The site on this target, a CBM11 domain-containing protein from Pseudomonas, poses a problem of mixed chemistry. Its strands and loops display aromatic rings and small side chains among arginines and carboxylates, so a binder has to cover nonpolar surface while accommodating charges of both signs.

Target sequence: MTNSKAVHDFTDFSNGNANGWRDTNGGGTIESPHYTAVFTTAGFPGGITALATIDKRFPVAFKQTKMHVKFRIRFPLGFKLETLRLYAAPSGGMVFDHPPIDNNWHVVQGEWTPTRDDVTGLTFFVEGPEQGVGQRVGFDDIEIVQD

Starting binder sequence: MSKLNLSKKKMIDVWINVHFYVDDGLSLDEIVKILKKDFNISDESLKDFREFVKELFDSIKPRR

Modelled complex:
């Protein structure tokens, strides 16, 4: 069955429900009412450092109409954020403006339009220097809405 | 020797895709074939690219 319905997906991590979001490297946990992501290794082949990565696979591909993302994120004091972005596998996504790094929750949002008809995976990607490995990054109230 | 000429950002994108394809149960060869096309990997770079993808593939634990 071809899905023509625009996506509307919301995750508040209530009742231990991650709604399919998980730490890509397996270090994350639900600390109700939010998700805490932690990157347990410094980088991977090629010397790339990722500090927190969470992903979700959707059951059907997104329509090729504008996607809106809105989420809350919290970085601990002293966290050195190099890049905060969303990757839409196998192609697409966006880079977000950096929120304050003050151990408080902040809303971040953005938009992009898929250019392929086979996009089913979303990954939030947090980059920083390797001394940030083990720091805990909070995610909450993740909203994915398509026009 | 490694002659991989992908940018850091694209190497991360490859890594993310390998995670999803491993979850789908694809073989290393199937994954390399898809990624060669999607990332416009030249035939000259394919050997080095396959080695890179193999390292990623071997390091990933299936998630479900």
């Amino acid at each position: 069955m071809t899905n023509s319905k625009a996506v509307h997906d919301f995750t508040d991590f209530s009742n231990g429900n991650a709604n399919g979001w998980r730490d890509t490297n397996g270090g994350g946990t639900i600390e109700s009412p939010h998700y805490t992501a932690v990157f347990t290794t410094a980088g991977f082949p090629g010397g790339i450092t990722a500090l927190a990565t969470i992903d979700k696979r959707f059951p059907v591909a997104f329509k090729q109409t504008k996607m809106h993302v809105k989420f809350r994120i919290r970085f601990p004091l002293g966290f050195k954020l190099e890049t905060l972005r969303l990757y839409a596998a196998p192609s697409g996504g966006m880079v977000f403006d950096h929120p304050p790094i003050d151990n408080n929750w902040h809303v971040v949002q953005g938009e992009w339009t898929p250019t392929r008809d086979d996009v089913t995976g979303l990954t939030f990607f947090v980059e920083g220097p390797e001394q940030g490995v083990g720091q805990r990054v909070g995610f909450d109230d993740i909203e994915i809405v398509q026009d | 020797m490694s002659k991989l000429n992908l940018s850091k950002k694209k190497m991360i994108d490859v890594w993310i895709n390998v995670h999803f394809y491993v979850d789908d149960g694809l073989s290393l060869d199937e994954i390399v074939k898809i990624l060669k096309k999607d990332f416009n990997i030249s035939d000259e770079s394919l050997k080095d690219f396959r080695e890179f993808v193999k390292e990623l593939f071997d390091s990933i634990k299936p998630r479900r």

The starting design is a 64-residue, three-helix minibinder that meets the site mainly through its first helix, and it serves as the first lead. All structures and binding outcomes here are computer predictions, and none has been measured.

## Candidate 1: position 20

With serine in place of Phe20, computed binding goes down sharply. The binder's phenylalanine lies against the target's Asp55, Arg57, Ala89 and Gly121 and hydrogen-bonds to the Arg57 backbone. Serine is probably too small to cover that surface, though the variant cannot be placed reliably enough to read its contacts.

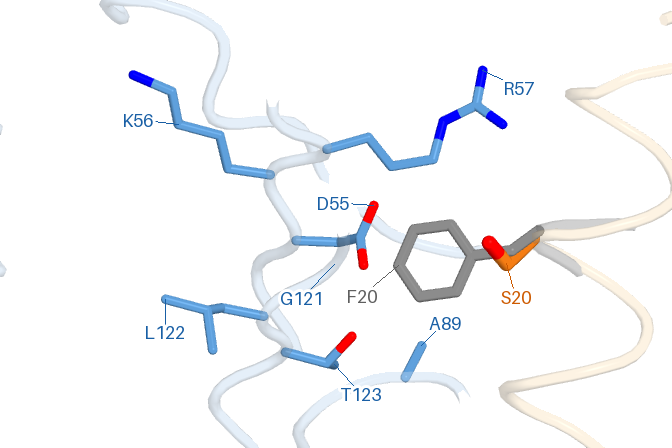
Serine in place of Phe20 near target Asp55, Arg57 and Ala89, with the old side chain gray, the new one orange and target residues blue. Dashes in these pictures mark polar contacts in a single prediction; the text goes by what most predictions agree on, which may be fewer bonds.

## Candidate 2: position 20

Leucine in place of Phe20 is expected to reduce affinity greatly. Of the ring's partners on the target, leucine retains only Arg57, and a new hydrogen bond from binder Asn17 to the target's Pro90 backbone does not compensate. Hydrophobicity alone seems insufficient here.

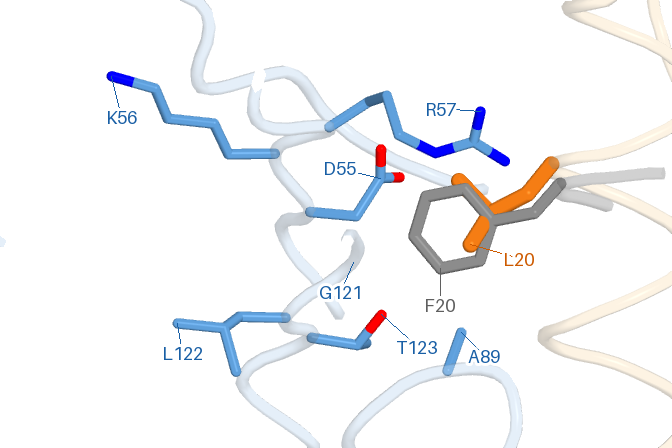
Leucine in place of Phe20, with target Asp55, Arg57, Ala89 and Gly121.

## Candidate 3: position 16

Asparagine in place of Ile16 leaves computed binding about level, and the current lead stays. Isoleucine rests on target Tyr87, Thr123 and Phe125. Asparagine keeps Tyr87, gives up Phe125, and hydrogen-bonds to Thr123 and the Ala88 backbone, so polar bonds may repay the lost packing.

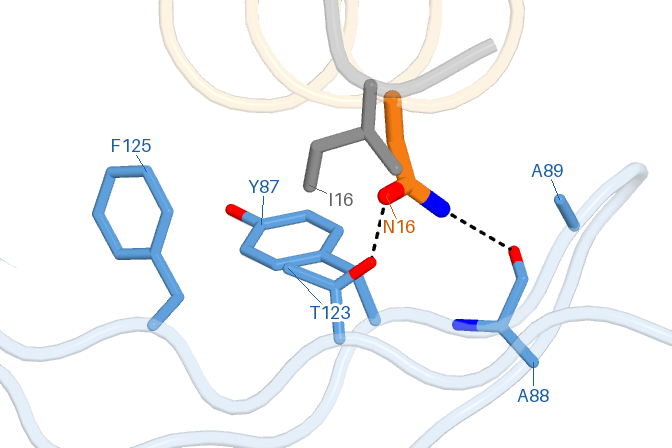
Asparagine in place of Ile16, with target Tyr87, Ala88, Thr123 and Phe125.

## Candidate 4: positions 8, 23 and 64

Aspartate in place of Lys8, histidine in place of Asp23 and phenylalanine in place of Arg64 are together predicted to destabilize the complex severely. In the current lead, Lys8 touches target Ile48 and Asp23 pairs with target Arg22, which Arg64 only grazes. No trustworthy binding geometry emerges, and the blame cannot be divided. Charge repulsion from the target's nearby Glu127 is one possibility for Asp8.

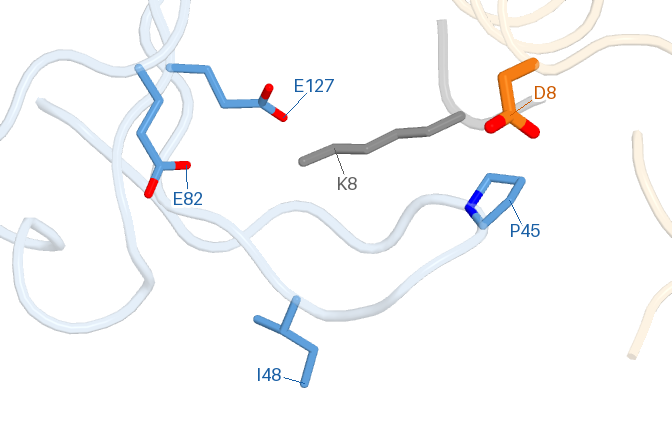
Aspartate in place of Lys8, with target Ile48, Glu82 and Glu127.

## Candidate 5: positions 13 and 20

The pairing of tryptophan in place of Asp13 with tryptophan in place of Phe20 is computed to be highly unfavorable. Trp20 keeps the phenylalanine's contacts and adds target Lys56, while Trp13 trades a salt bridge with target Arg85 for contacts around Ser91 and Gly92. The binder shifts, losing its Asn17 hydrogen bond to target Tyr87, which suggests that one or both rings are too bulky.

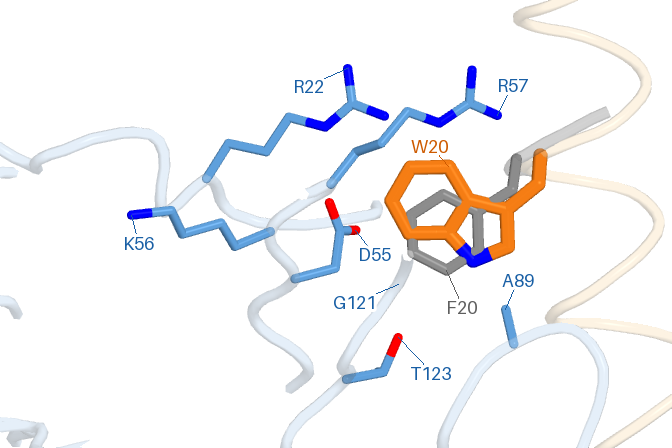
Tryptophan in place of Phe20, with target Asp55, Lys56 and Arg57.

## Candidate 6: positions 9 and 19

Computed binding goes up with aspartate in place of Lys9 and asparagine in place of His19, and this becomes the current lead. Lys9 held a positive charge beside target Arg85; aspartate takes over the salt bridge to it from binder Asp13 and hydrogen-bonds to target Tyr87. Asn19 touches target Thr24 as histidine did. Relief of the charge repulsion is plausible, but neither mutation is tested alone on this background.

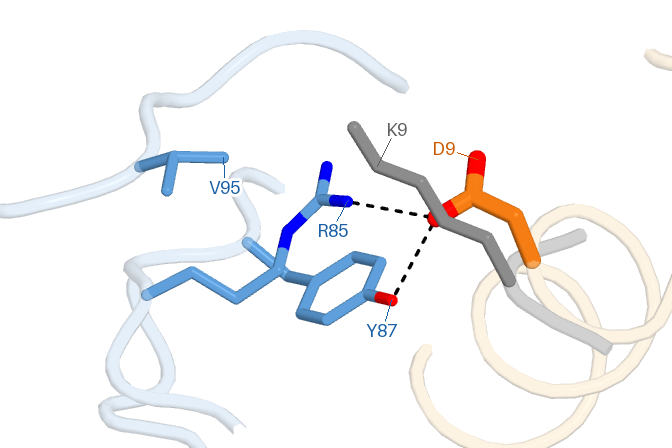
Aspartate in place of Lys9, with target Arg85 and Tyr87.

## Candidate 7: positions 10 and 63

Glutamate in place of Lys10, combined with isoleucine in place of Arg63, is expected to reduce affinity. Position 10 has no consistent partner either way. Arg63 lies against target Arg22 and Thr24 and forms a salt bridge with Asp55, all of which isoleucine gives up. That is the most visible loss, although the charge reversal at position 10 could also matter.

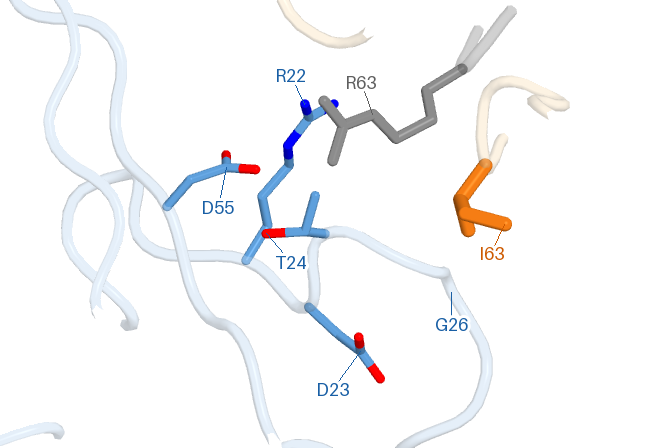
Isoleucine in place of Arg63, with target Arg22, Thr24 and Asp55.

## Candidate 8: position 24

Glutamate in place of Asp24 sends computed binding steeply down. The charge is unchanged, yet the salt bridge to target Arg57 disappears, and binder Phe20 loses touch with target Asp55, Lys56 and Gly121. The shorter aspartate apparently has the reach needed to pair with the arginine while the neighboring ring stays seated.

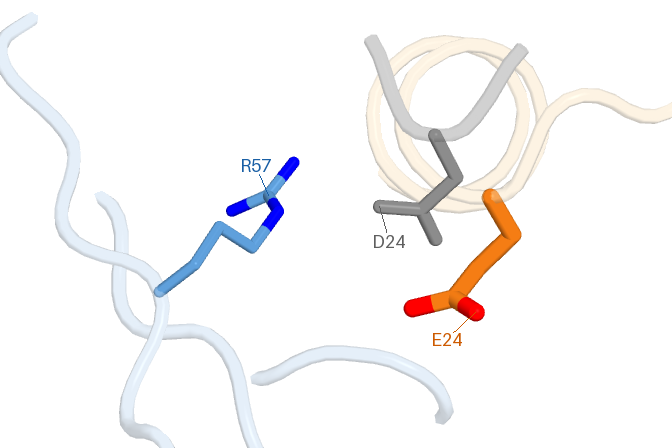
Glutamate in place of Asp24, with target Arg57.

## Candidate 9: positions 8, 60 and 63

Arginine in place of Lys8, valine in place of Ile60 and isoleucine in place of Arg63 are computed to be roughly neutral, so none is kept. In the current lead, Lys8 contacts target Phe44 and pairs with Glu127; arginine does both and adds a hydrogen bond to the Pro45 backbone. Position 60 makes no lasting target contact, and Ile63 again forfeits the bridge to target Asp55.

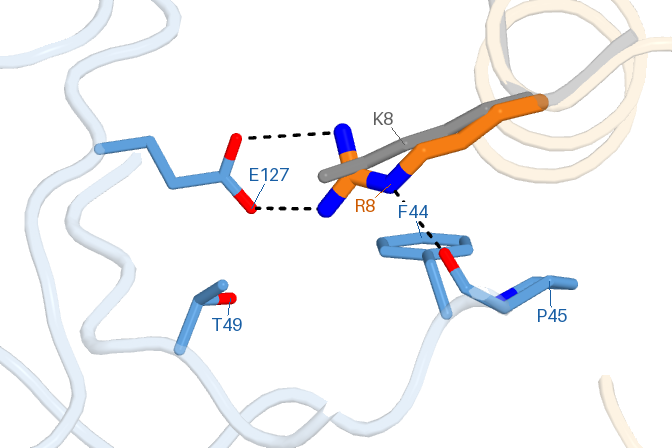
Arginine in place of Lys8, with target Phe44, Pro45 and Glu127.

## Candidate 10: positions 8 and 63

With just arginine in place of Lys8 and isoleucine in place of Arg63, computed binding again holds steady, and the lead is unchanged. The contacts match the previous candidate's, so Val60 appears unimportant. Arg8 may offset a cost at position 63, or both mutations may matter little.

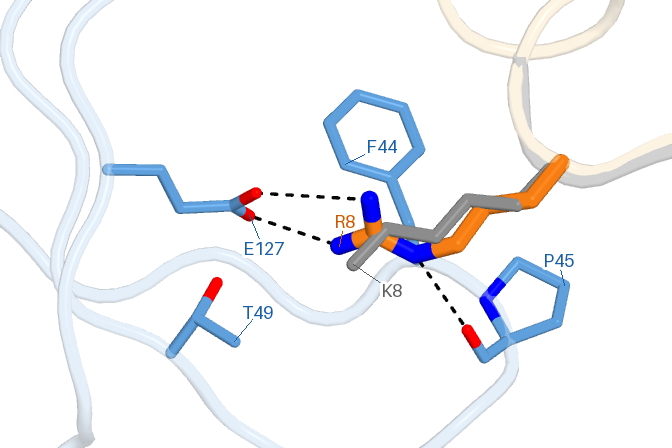
Arginine in place of Lys8, beside target Phe44, Pro45, Thr49 and Glu127.

## Candidate 11: positions 13, 20 and 38

Alanine in place of Asp13, leucine in place of Phe20 and glutamate in place of Asp38 are predicted to destabilize the complex. Ala13 still touches target Tyr87, and Glu38 preserves the salt bridge to target Arg116. Leu20 reaches target Asp55 and Arg57 but misses Lys56, Ala89 and Gly121, making it the likeliest cause given candidate 2.

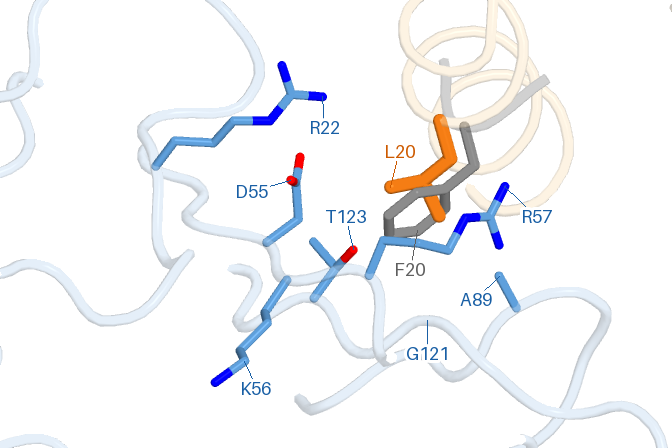
Leucine in place of Phe20, with target Asp55, Arg57, Ala89 and Gly121.

## Candidate 12: positions 8, 13 and 21

Arginine in place of Lys8, serine in place of Asp13 and leucine in place of Tyr21 are expected to enhance affinity, and all three pass into the current lead. Arg8 again adds its hydrogen bond to the target's Pro45 backbone. Ser13 keeps contact with target Tyr87, shedding a charge that no longer has a salt-bridge partner, and Leu21, like the tyrosine, only skims the target. The credit belongs to the set.

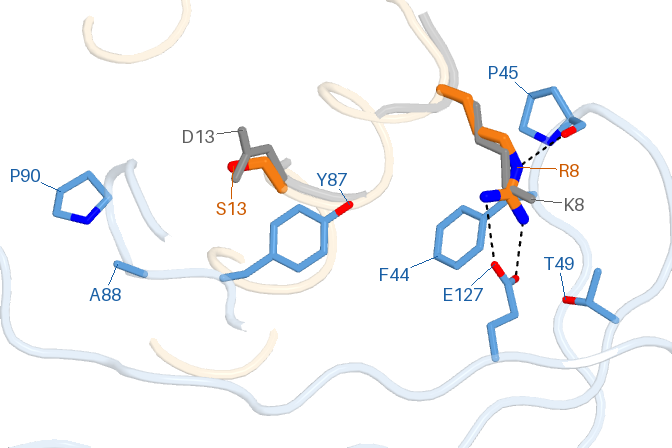
Arginine in place of Lys8 and serine in place of Asp13, with target Phe44, Pro45, Tyr87 and Glu127.

## Candidate 13: positions 21 and 23

Glutamine in place of Leu21 and histidine in place of Asp23 make little difference to computed binding and are not retained. Position 21 stays marginal. His23 abandons the salt bridge with target Arg22, and binder Phe20 loses its hydrogen bond to the target's Arg57 backbone, so neither interaction looks indispensable.

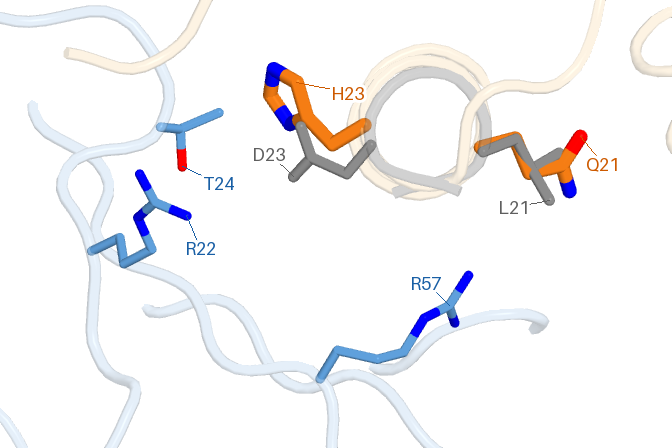
Glutamine in place of Leu21 and histidine in place of Asp23, with target Arg22, Thr24 and Arg57.

## Candidate 14: position 12

Valine in place of Ile12 is expected to leave affinity essentially unchanged, and the lead keeps isoleucine. Both side chains nestle against target Phe44, Tyr87 and Phe125. This aromatic patch seems content with either branched hydrophobic residue.

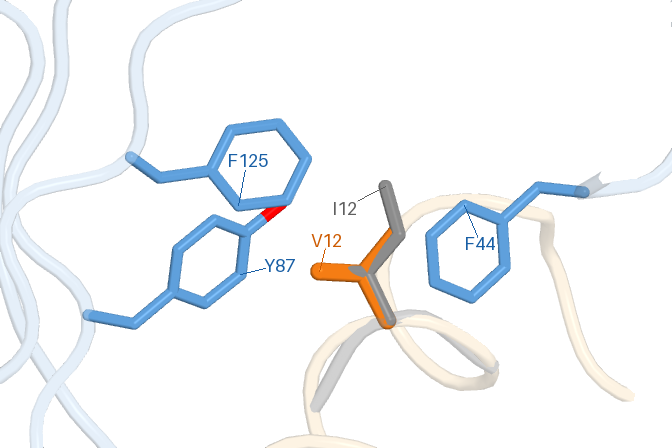
Valine in place of Ile12, with target Phe44, Tyr87 and Phe125.

## Candidate 15: positions 9 and 20

Computed binding goes down with tyrosine in place of Asp9 and tyrosine in place of Phe20. Tyr9 stays against target Arg85 and Tyr87 but cannot form the salt bridge. Tyr20 hydrogen-bonds to target Asp55 and the Leu122 backbone, losing the Lys56 contact and the bond to the Arg57 backbone. Its new bonds may not repay the cost of burying a hydroxyl, though either mutation could be responsible.

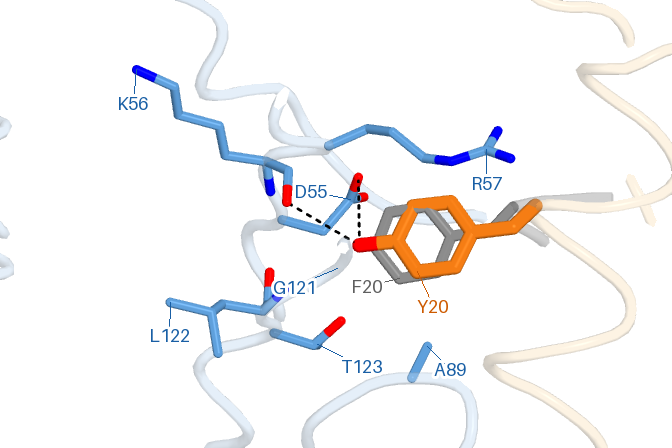
Tyrosine in place of Phe20, with target Asp55, Arg57 and Leu122.

## Candidate 16: position 62

Alanine in place of Pro62 is predicted to stabilize the complex and joins the current lead. Neither residue makes sustained contact with the target, but binder Arg63 now rests on target Asn25, and binder Arg64 hydrogen-bonds to the target's Thr24 backbone, despite approaching the like charge of Arg22. Removing proline's backbone constraint may let the end of the third helix settle against this loop.

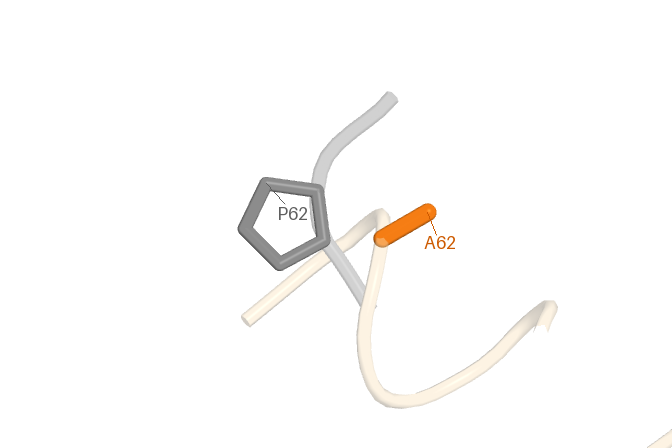
Alanine in place of Pro62, with no target residue near enough to draw.

## Candidate 17: position 23

Glutamate in place of Asp23 is computed to be unfavorable. The salt bridge with target Arg22 survives, but binder Trp15 and Arg64 lose their contacts with target Thr24, and binder Arg8 leaves target Phe44. Since histidine was tolerated here on an earlier lead, the trouble may be that keeping the bridge with a longer side chain displaces the binder.

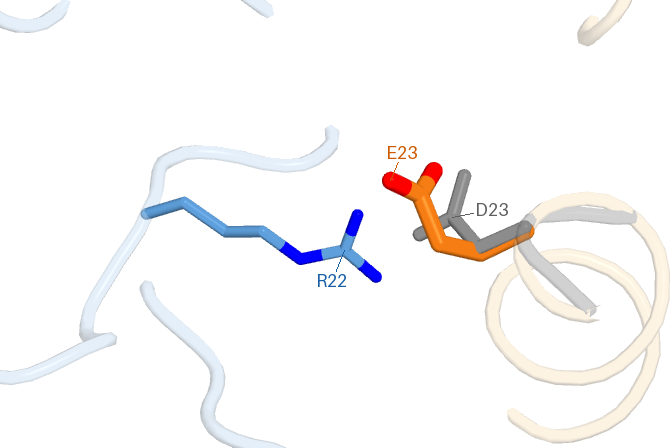
Glutamate in place of Asp23, with target Arg22.

## Candidate 18: position 9

Returning to lysine in place of Asp9 leaves computed binding much the same, and the lead keeps aspartate. The salt bridge to target Arg85 and the hydrogen bond to Tyr87 give way to simple packing, with like charges again close together. The contacts do not explain this tolerance, which cautions against crediting Asp9 alone for candidate 6.

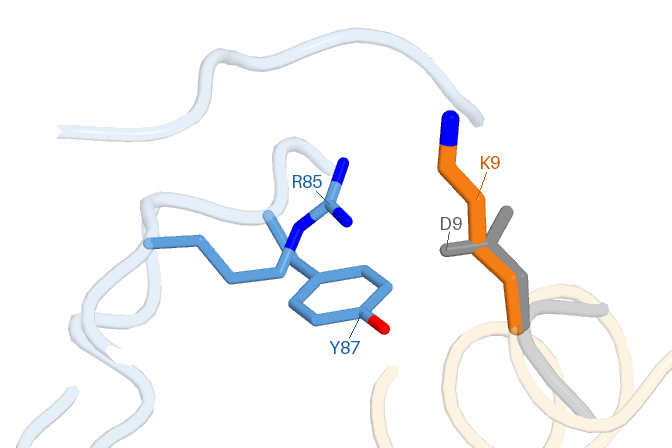
Lysine in place of Asp9, with target Arg85 and Tyr87.

## Candidate 19: positions 23 and 24

Threonine in place of Asp23 and glutamate in place of Asp24 are expected to reduce affinity drastically. Thr23 scarcely reaches target Arg22, and Glu24 pairs with that arginine instead of Arg57. Binder Phe20 loses target Asp55 as it did in candidate 8, which points toward Glu24.

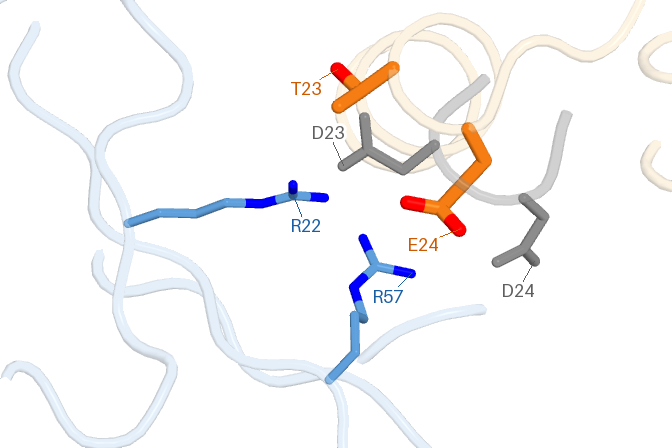
Threonine in place of Asp23 and glutamate in place of Asp24, with target Arg22 and Arg57.

## The final design

The best design is candidate 16, which differs from the start by Arg8, Asp9, Ser13, Asn19, Leu21 and Ala62. Its computed binding is far better than the starting design's, and its interface is predicted with confidence.

Final binder sequence: MSKLNLSRDKMISVWINVNFLVDDGLSLDEIVKILKKDFNISDESLKDFREFVKELFDSIKARR

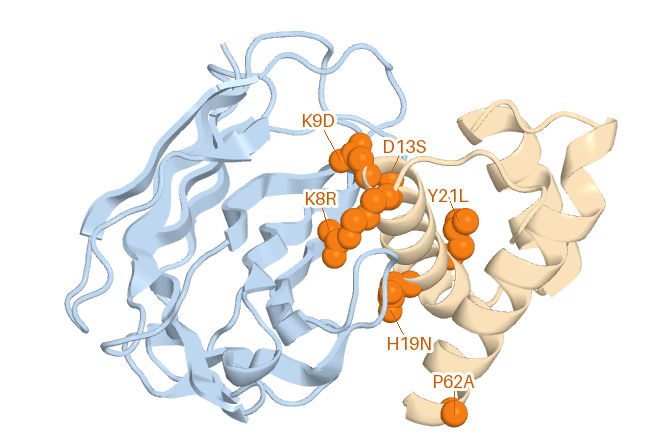
The final complex, with the target pale blue, the binder pale orange and side chains that differ from the start as orange spheres.

## What this target wants

The predictions favor, above all, phenylalanine at binder position 20, lying across target Asp55, Arg57, Ala89 and Gly121, with aspartate at 24 pairing with Arg57. Further along the helix, the target's Phe44, Tyr87 and Phe125 accept isoleucine or valine at binder position 12, while 16 can be isoleucine or a hydrogen-bonding asparagine. Binder Trp15 also covers target Phe44 and Thr24, but is never varied.

Around this core, the favored design has arginine at 8 facing target Glu127, serine at 13, and aspartates at 9, 23 and 38 facing the target's arginines, although the bridges at 9 and 23 appear dispensable. Alanine is preferred to proline at 62, probably for the way it positions the binder's tail.

The predictions argue against serine or leucine at 20, and less directly against tyrosine or tryptophan, which appear only alongside other mutations. They also disfavor lengthening Asp23 or Asp24 to glutamate: beside these arginines, side-chain reach seems to matter as well as charge.